Nanobody Variants Against a Bacterial Thioredoxin-Like Fold Protein

The target is a bacterial thioredoxin-like fold domain-containing protein, or possibly one domain of it: MRALVLYHPNSEHSGQVEDYARDFKRFKGKDLELVSLETREGAHLAELYDVVRYPAVLVIGPDGVMQKIWEAPLMPLMDEVNSYVYDYNRDLARAQLLTISPLNS

The starting binder is a nanobody, numbered sequentially along its chain: QLQLVESGGGLVQAGGSMRLSCAASGFTDIYSMGWHRQAPGKQRELVAKIRDDVTDYDDSVKGRFTISRDNTKNTVYLQMNSLKVEDTAVYYCAATVRSGNSQDFYWGQGTQVTVSS

The two are predicted to dock like this:
């Protein structure tokens, strides 16, 4: 599971992003990756998923499966982000048993 | 129930062509559709996407693959020409639904494409 934020460091929004990530760790006990749009990975993710407003919060599964994106102007409610982290893990386990089990005939 | 069903995969010789289809059912408002692929031991990666007739392609498939949409159906196609062994992967249909400032992602179960030399 990856929960991350795409943003521009040293921008008008960088403090908001950093505060959000600190508070998310404090209140939800989980780390958000801060991924700079000025890196190859950050630029690639933004292009790949049509992310055009920043900052953006992304939840990506362990195998690279995109689940949800929230884009500016507002940072999403932390409970909403956290619910995707929890529900994805449950849903992935279920999907592997019921729907993602690819050769189950 | 929201469902994406891929079809058209299989075995093809290098240099050959194949067309994938993805039918979406139960959706009321699709923001974009696209194709991703996952080769063994690799992460899932975008191949092509389409939103409001705007298309985008991974560099490795530009000029060989074409994504298109049936305007009368929630169906998207991937025409794959000049296939290479490196194109071997499970191909997944993806659809996004946009609500305000968020996107939800929905995935098909995948279809295997195998390119033999």
């Amino acid at each position: 599971m990856r929960a991350l934020v795409l943003y521009h460091p040293n921008s008008e929004h960088s403090g908001q992003v950093e505060d959000y990530a600190r508070d998310f760790k404090r209140f939800k006990g989980k780390d958000l990756e801060l991924v700079s749009l000025e890196t190859r990975e950050g630029a690639h993710l933004a292009e790949l998923y049509d992310v055009v407003r920043y900052p953006a919060v992304l939840v990506i599964g362990p195998d690279g499966v995109m689940q949800k994106i929230w884009e500016a102007p507002l940072m999403p409610l932390m409970d909403e982000v956290n619910s995707y982290v929890y529900d994805y893990n449950r849903d992935l386990a279920r999907a592997q048993l019921l729907t993602i089990s690819p050769l189950n005939s | 129930q929201l469902q994406l069903v891929e079809s058209g995969g299989g075995l093809v010789q290098a240099g050959g062509s194949m067309r994938l289809s993805c039918a979406a059912s139960g959706f009321t408002d699709i923001y974009s559709m696209g194709w991703h692929r996952q080769a063994p031991g690799k992460q899932r990666e975008l191949v092509a996407k389409i939103r409001d007739d705007v298309t985008d392609y991974d560099d490795s498939v530009k000029g060989r693959f074409t994504i298109s949409r049936d305007n009368t159906k929630n169906t998207v196609y991937l025409q794959m020409n000049s296939l290479k062994v490196e194109d071997t992967a499970v191909y997944y249909c993806a659809a996004t639904v946009r609500s305000g400032n968020s996107q939800d992602f929905y995935w098909g179960q995948g279809t295997q494409v195998t390119v033999s030399s």

None of these binders has been made or tested, so all structures and outcomes are computed predictions.

Q: Binder Lys49, in CDR2, forms a salt bridge with target Asp50 and hydrogen-bonds to the backbone of target Glu47. Binder Ser102, in CDR3, rests against target Trp70. Is binding lower or higher after K49L+S102G?

A: Far lower, by prediction, so the starting sequence remains the working design. The candidate cannot be placed reliably on the target. Leucine cannot keep the salt bridge and glycine may loosen the loop, but their effects cannot be separated.

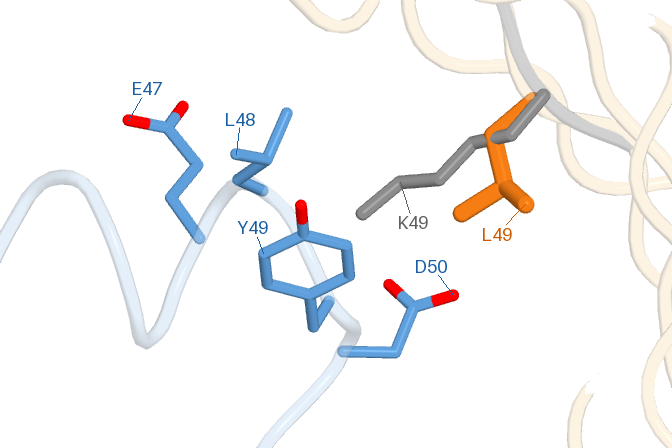
K49L laid onto the earlier pose near target Glu47, Leu48, Tyr49 and Asp50, with the old side chain gray, the new one orange and target residues blue. Each close-up shows one of several predicted models, with close polar atoms joined by dashes; a bond that most other predictions lack is treated as absent in the text.

Q: Binder Asp56, in CDR2, sits near the like charge of target Glu47, while CDR3's Gln103 makes a backbone hydrogen bond with target Ile69. What would you expect from D56H+Q103L?

A: Expect stronger binding; both mutations enter the working design. His56 touches and hydrogen-bonds to Glu47, and Leu103 keeps the backbone bond while nestling against Ile69. Binder Gln43 and Arg44 also gain contacts with target Asp63. Relief of repulsion, added hydrophobic contact or both could be responsible.

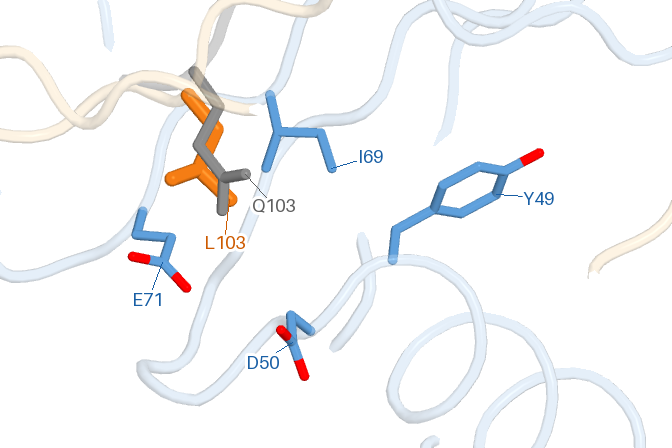
Q103L with target Tyr49, Asp50, Ile69 and Glu71.

Q: Binder Asp104, in CDR3, lies against target Lys68 in a salt bridge. If the working design acquires D104A, which way does binding move?

A: Downward, in the prediction, so Asp104 stays. Alanine only grazes target Gln67 and Lys68. Binder Ser102 gains a hydrogen bond to Lys68, which apparently cannot replace the charge pair.

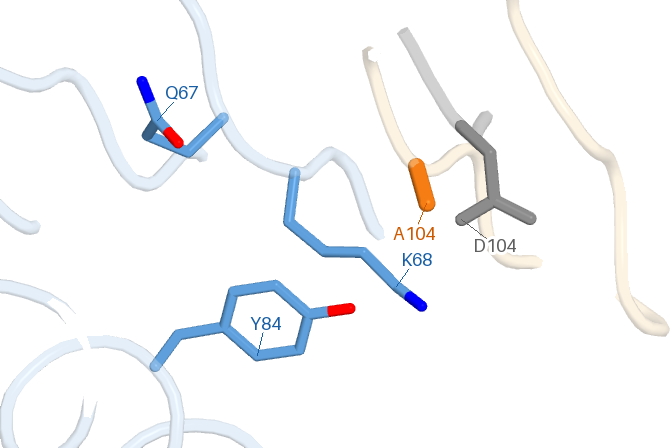
D104A with target Gln67, Lys68 and Tyr84.

Q: Binder Gly100, in CDR3, has no lasting contact with the target. Is binding lower or higher after G100D?

A: Higher, as modelled, and G100D is carried forward. Asp100 merely brushes target Arg53 and Ala72, while binder Arg98 gains a hydrogen bond to the backbone of target Asp50. Replacing glycine may steady the loop, and a negative charge may suit nearby Arg53.

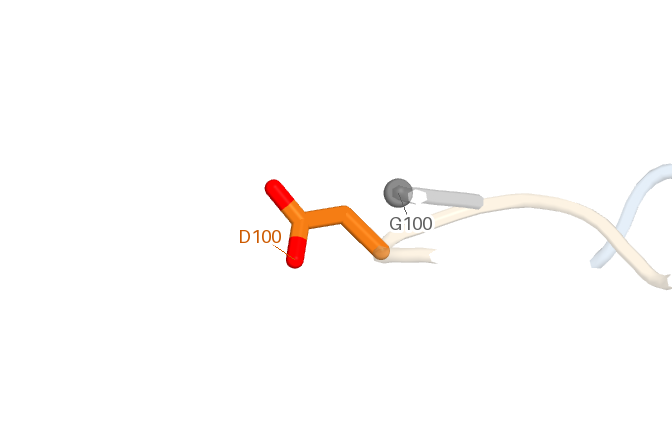
G100D, with no target residue near enough to draw.

Q: Binder Ser32, in CDR1, hydrogen-bonds to target Asp50. What would you expect from S32V?

A: Expect stronger binding, and S32V joins the working design. Valine gives up the hydrogen bond and sits against Asp50. A snug fit may be worth more here than a polar bond that competes with water.

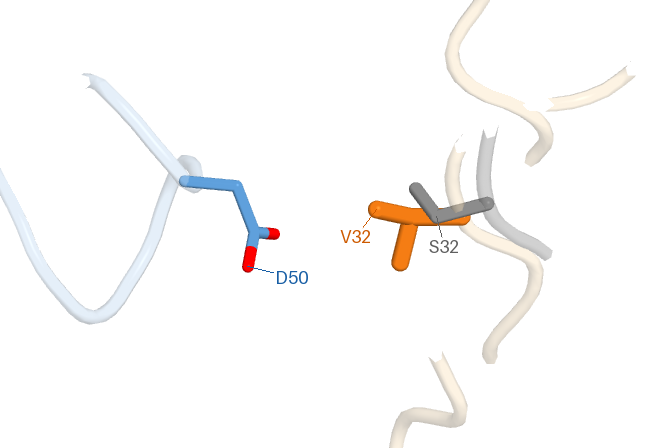
S32V beside target Asp50.

Q: Binder Asp100 lightly touches target Ala72. Further along CDR3, Phe105 lies against target Tyr49, Met66 and Ile69. Which way does binding move with D100W+F105V?

A: Sharply downward, by prediction, and neither mutation is kept. Trp100 meets target Pro73, Val105 reaches only Met66, and binder Arg98 loses its bond to the backbone of target Asp50. Valine probably underfills the hydrophobic patch, though D100W may share the blame.

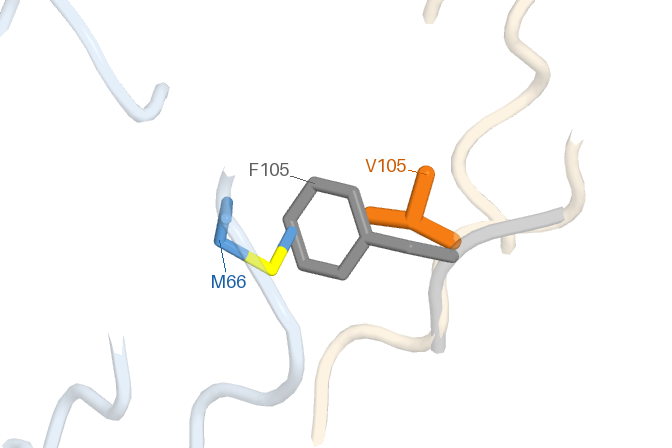
F105V near target Met66, with the old binder laid onto the new pose.

Q: Binder Leu103 holds target Ile69 through both backbone and side chain, and binder Phe105 spans target Tyr49, Met66 and Ile69. Is binding lower or higher after L103V+F105M?

A: Predicted binding is much lower, and the candidate is dropped. Val103 preserves the Ile69 contacts, but Met105 retains only Met66. The pose shifts: binder Tyr31 engages target Asp50, while framework contacts with target Asp63 and Leu48 are lost. This points toward position 105 without isolating it.

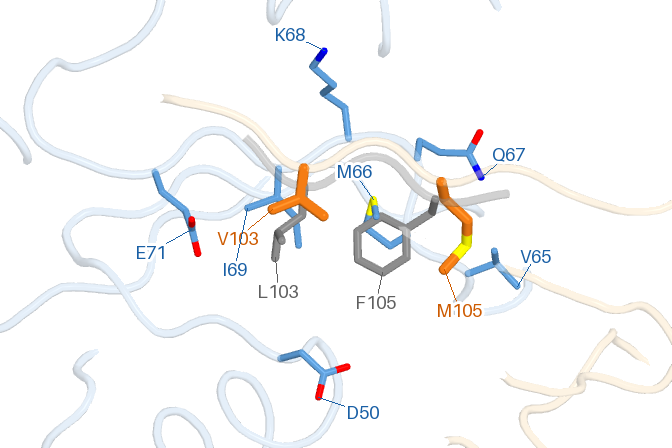
L103V+F105M with target Asp50, Val65 through Ile69, and Glu71.

Q: Now binder Phe105 changes alone, from its place against target Tyr49, Met66 and Ile69. What would you expect from F105L?

A: Expect weaker binding, so Phe105 stays. Leucine keeps only Met66. In the framework, Gln38 and Arg44 lose their bonds to target Asp63, and Leu46 leaves target Leu48. Binder Tyr31 and Arg98 gain contacts with target Asp50 and Arg53, respectively. Hydrophobicity alone seems insufficient; covering the patch probably takes the ring's breadth.

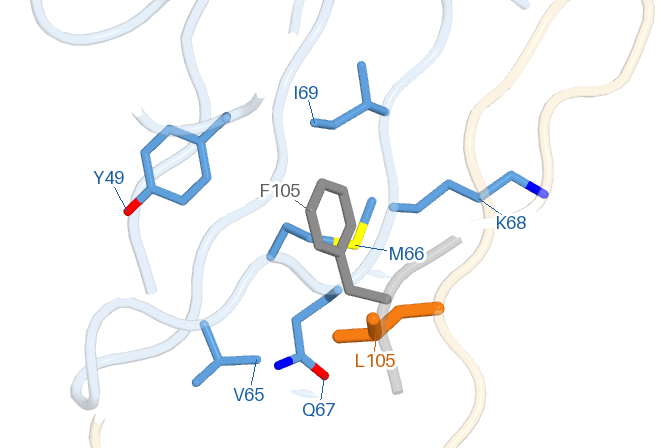
F105L with target Tyr49 and Val65 through Ile69.

Q: Binder Asn101, in CDR3, hydrogen-bonds backbone to backbone with target Glu71. If the working design acquires N101Y, which way does binding move?

A: Probably nowhere; the prediction is about flat and Asn101 remains. Tyrosine keeps the backbone bond and leans on target Pro73, an extra contact that appears to add little.

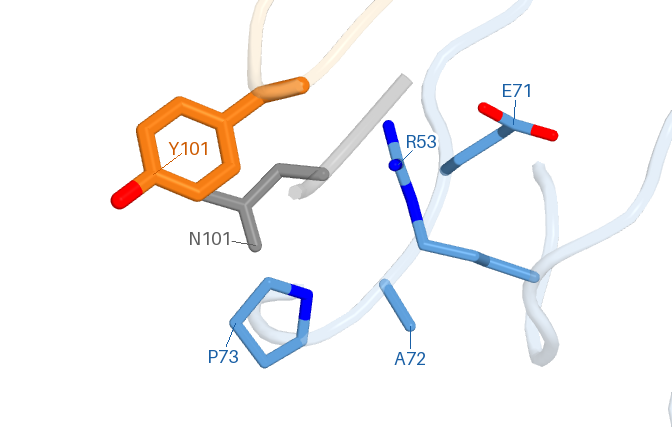
N101Y with target Arg53, Glu71, Ala72 and Pro73.

Q: Binder Arg51, in CDR2, makes only glancing contact with target Asp50. Is binding lower or higher after R51Y?

A: Far lower, as computed, so Arg51 is retained. Tyr51 finds no stable partner, though binder Tyr31 settles against Asp50. The contacts hardly explain so large a loss. Arginine may attract the acidic Asp50 from a distance or support the binder's own loops.

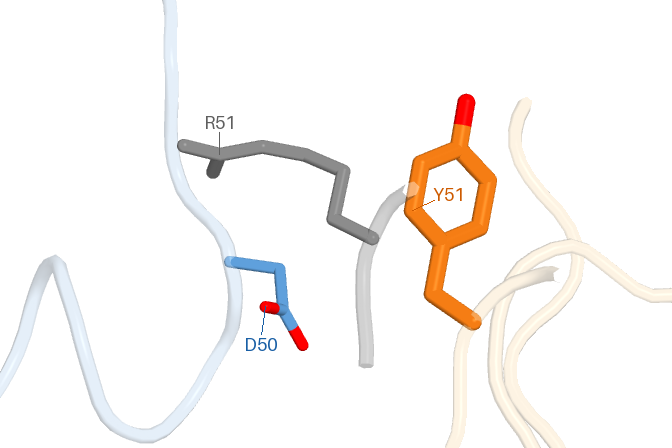
R51Y beside target Asp50.

Q: The ring of binder Phe105 covers target Tyr49, Met66 and Ile69. What would you expect from F105D?

A: Expect far weaker binding; the working design is unchanged. The binder takes a different pose, with Asp105 just brushing target Arg94. Burying a charge against the original hydrophobic patch is probably too costly, since it would shed water without finding a partner.

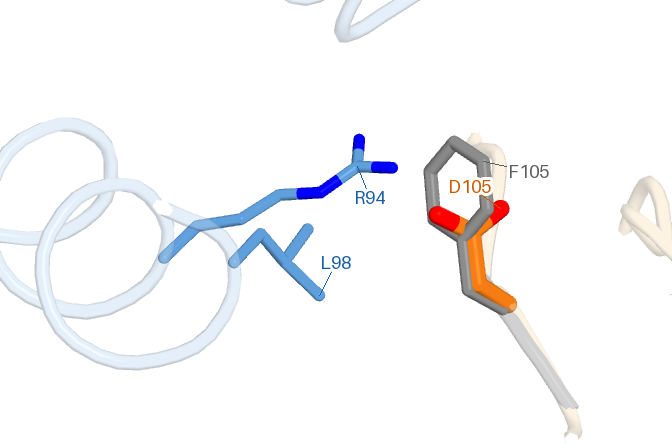
F105D near target Arg94 and Leu98, with the old binder laid onto the new pose.

Q: Binder Asn101 meets target Glu71 through their backbones. Which way does binding move with N101S?

A: Predicted binding stays essentially level, and the mutation is not adopted. Serine keeps the same hydrogen bond. With small and large replacements faring alike, this position seems to contribute mainly through its backbone.

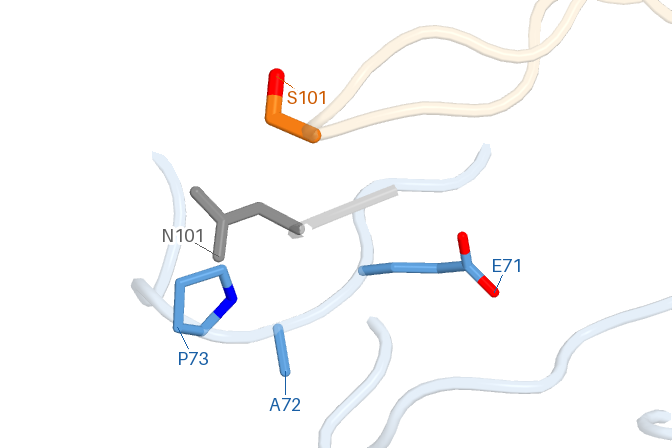
N101S with target Glu71, Ala72 and Pro73.

Q: Binder Arg51 sits just within reach of target Asp50. Is binding lower or higher after R51W?

A: Much lower, by prediction, and the candidate is set aside. Tryptophan makes no persistent target contact. Like tyrosine, it replaces a flexible, positive side chain with a bulky neutral one, and either charge or shape could matter.

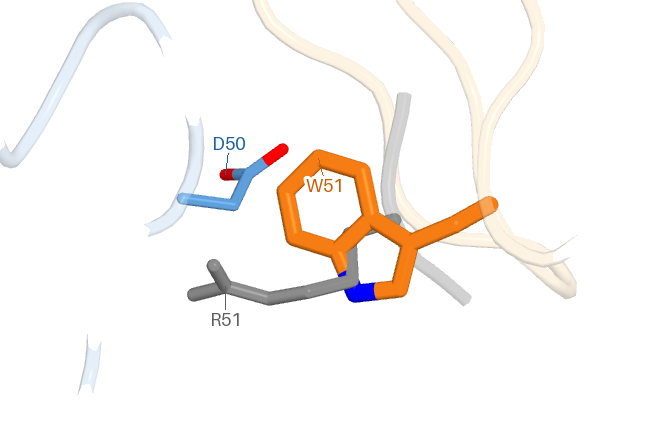
R51W beside target Asp50.

Q: Binder Asp104 pairs its charge with target Lys68. What would you expect from D104G?

A: Expect much weaker binding, so Asp104 stays. Gly104 has no steady hold on the target, although binder Ser102 bonds to Lys68 and binder Tyr31 meets target Asp50. The salt bridge is lost, as with alanine, and glycine's flexibility may deepen the loss by loosening CDR3.

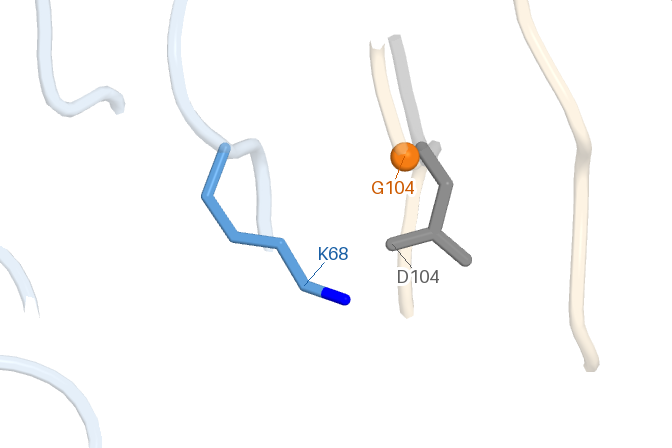
D104G beside target Lys68.

Q: Binder Val32 rests against target Asp50. If the working design acquires V32T, which way does binding move?

A: Downward, as modelled, and Val32 remains. Threonine keeps the contact and adds a hydrogen bond to Asp50, which binder Tyr31 now also presses against, so contacts alone do not explain the result. Both serine and threonine trail valine, suggesting that a hydroxyl here does not repay the cost of leaving water.

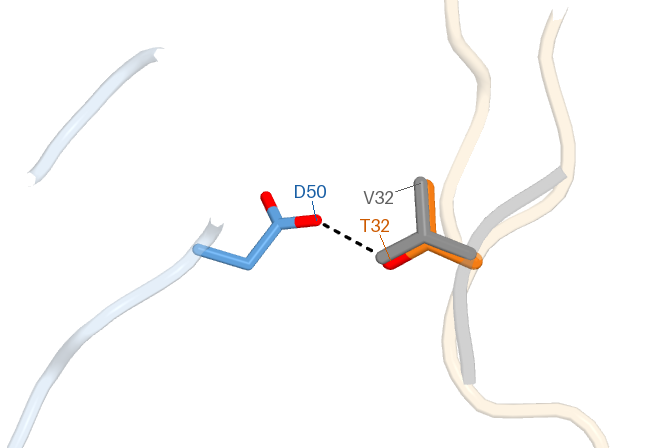
V32T beside target Asp50.

Q: Binder Phe105 bridges the target's helical Tyr49 and its strand residues Met66 and Ile69. Is binding lower or higher after F105M alone?

A: Far lower, in the prediction, and Phe105 is kept. Methionine touches only Met66, and the pose shifts. Binder Gln38 and Arg44 release target Asp63. Binder Arg98 loses its bond to the backbone of target Asp50 and meets target Arg53, while binder Tyr31 bonds to that backbone. A flexible chain seems a poor substitute for the ring, and could by itself account for the L103V+F105M result.

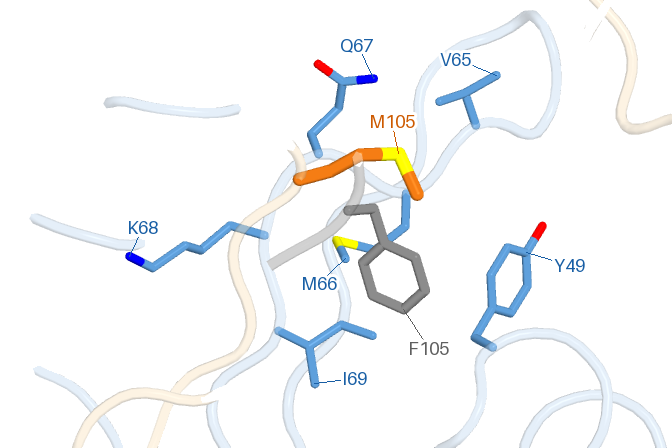
F105M with target Tyr49 and Val65 through Ile69.

Q: Binder Tyr31, in CDR1, skims target Asp50 and Val52, while binder Phe105 contacts target Tyr49, Met66 and Ile69. What would you expect from Y31K+F105V?

A: Expect far weaker binding; neither mutation is carried forward. No dependable pose emerges, so new contacts cannot be assigned. Losing the Phe105 ring is a plausible cause, but Y31K may contribute.

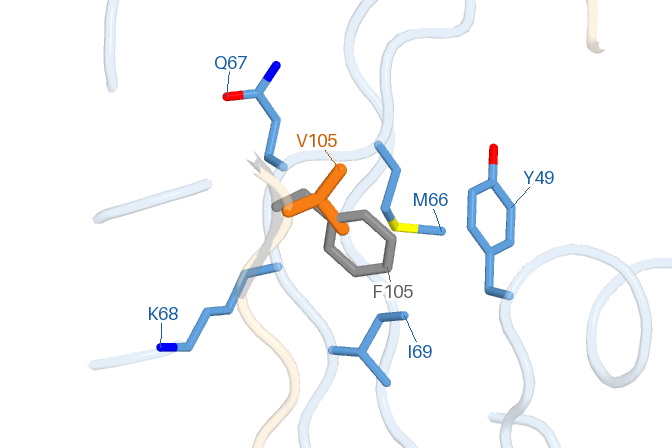
F105V with target Tyr49 and Met66 through Ile69.

Q: Binder Tyr31 has only faint contact with target Asp50 and Val52. Which way does binding move with Y31H?

A: Downward, by prediction, so Tyr31 stays. Histidine makes no lasting target contact, and binder Val32 loses touch with Asp50, although binder Phe105 gains contact with target Gln67. The larger tyrosine may help position CDR1.

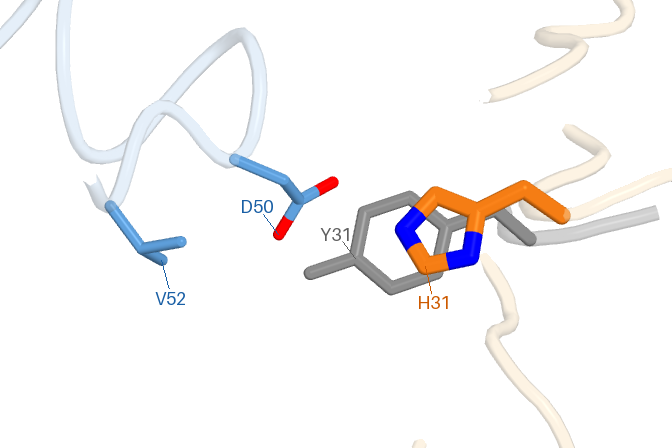
Y31H with target Asp50 and Val52.

Q: Binder Arg51 grazes target Asp50. Is binding lower or higher after R51L?

A: Lower, as computed, and the mutation is not kept. Leucine has no stable target contact. Every replacement tried here removes the positive charge and fares worse, consistent with an electrostatic role. The aromatic ones may pay an added price for bulk.

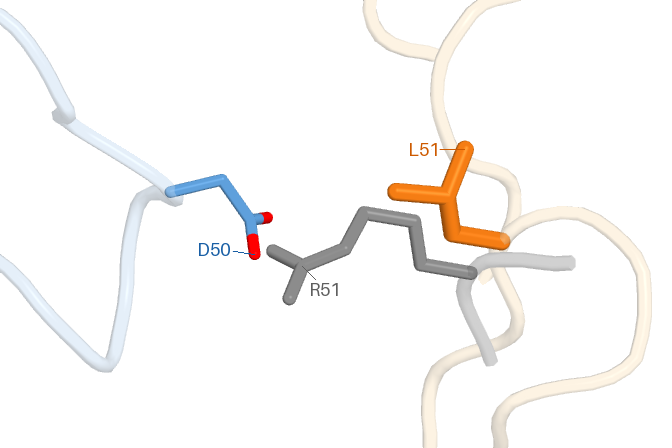
R51L beside target Asp50.

The best design overall carries S32V+D56H+G100D+Q103L and is predicted, with a confidently modelled interface, to bind far better than the start: QLQLVESGGGLVQAGGSMRLSCAASGFTDIYVMGWHRQAPGKQRELVAKIRDDVTHYDDSVKGRFTISRDNTKNTVYLQMNSLKVEDTAVYYCAATVRSDNSLDFYWGQGTQVTVSS

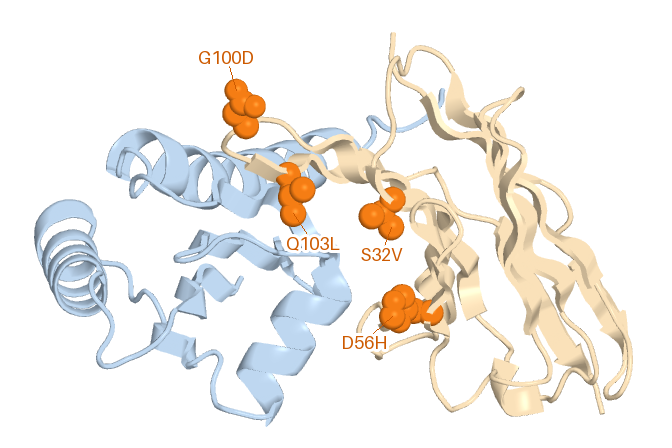
The whole final complex, with the target pale blue, the binder pale orange and side chains that differ from the start as orange spheres.

The predictions favor a binder whose CDR3 runs along the target's strand, with backbone bonds from positions 101 and 103 to target Glu71 and Ile69. They favor phenylalanine at 105 to cover target Tyr49, Met66 and Ile69, and aspartate at 104 to pair with target Lys68. Aspartate is preferred to glycine at 100, while 101 tolerates both substitutions tried. Binder Arg98 adds a salt bridge with target Glu71, and the framework meets target Leu48, Asp63, Val65 and Met66, though no candidate tests these contacts directly.

Around the target's acidic Glu47 and Asp50, the favored binder has positive Arg51, nonpolar Val32 and aromatic Tyr31. Binder Lys49 and His56 also appear to suit this region, but their support, like that for Ser102 and Leu103 in CDR3, comes only from paired mutations. The predictions argue against an aliphatic or charged replacement for Phe105, removing the charge at 51 or 104, and a hydroxyl at 32, even when the change brings new contacts.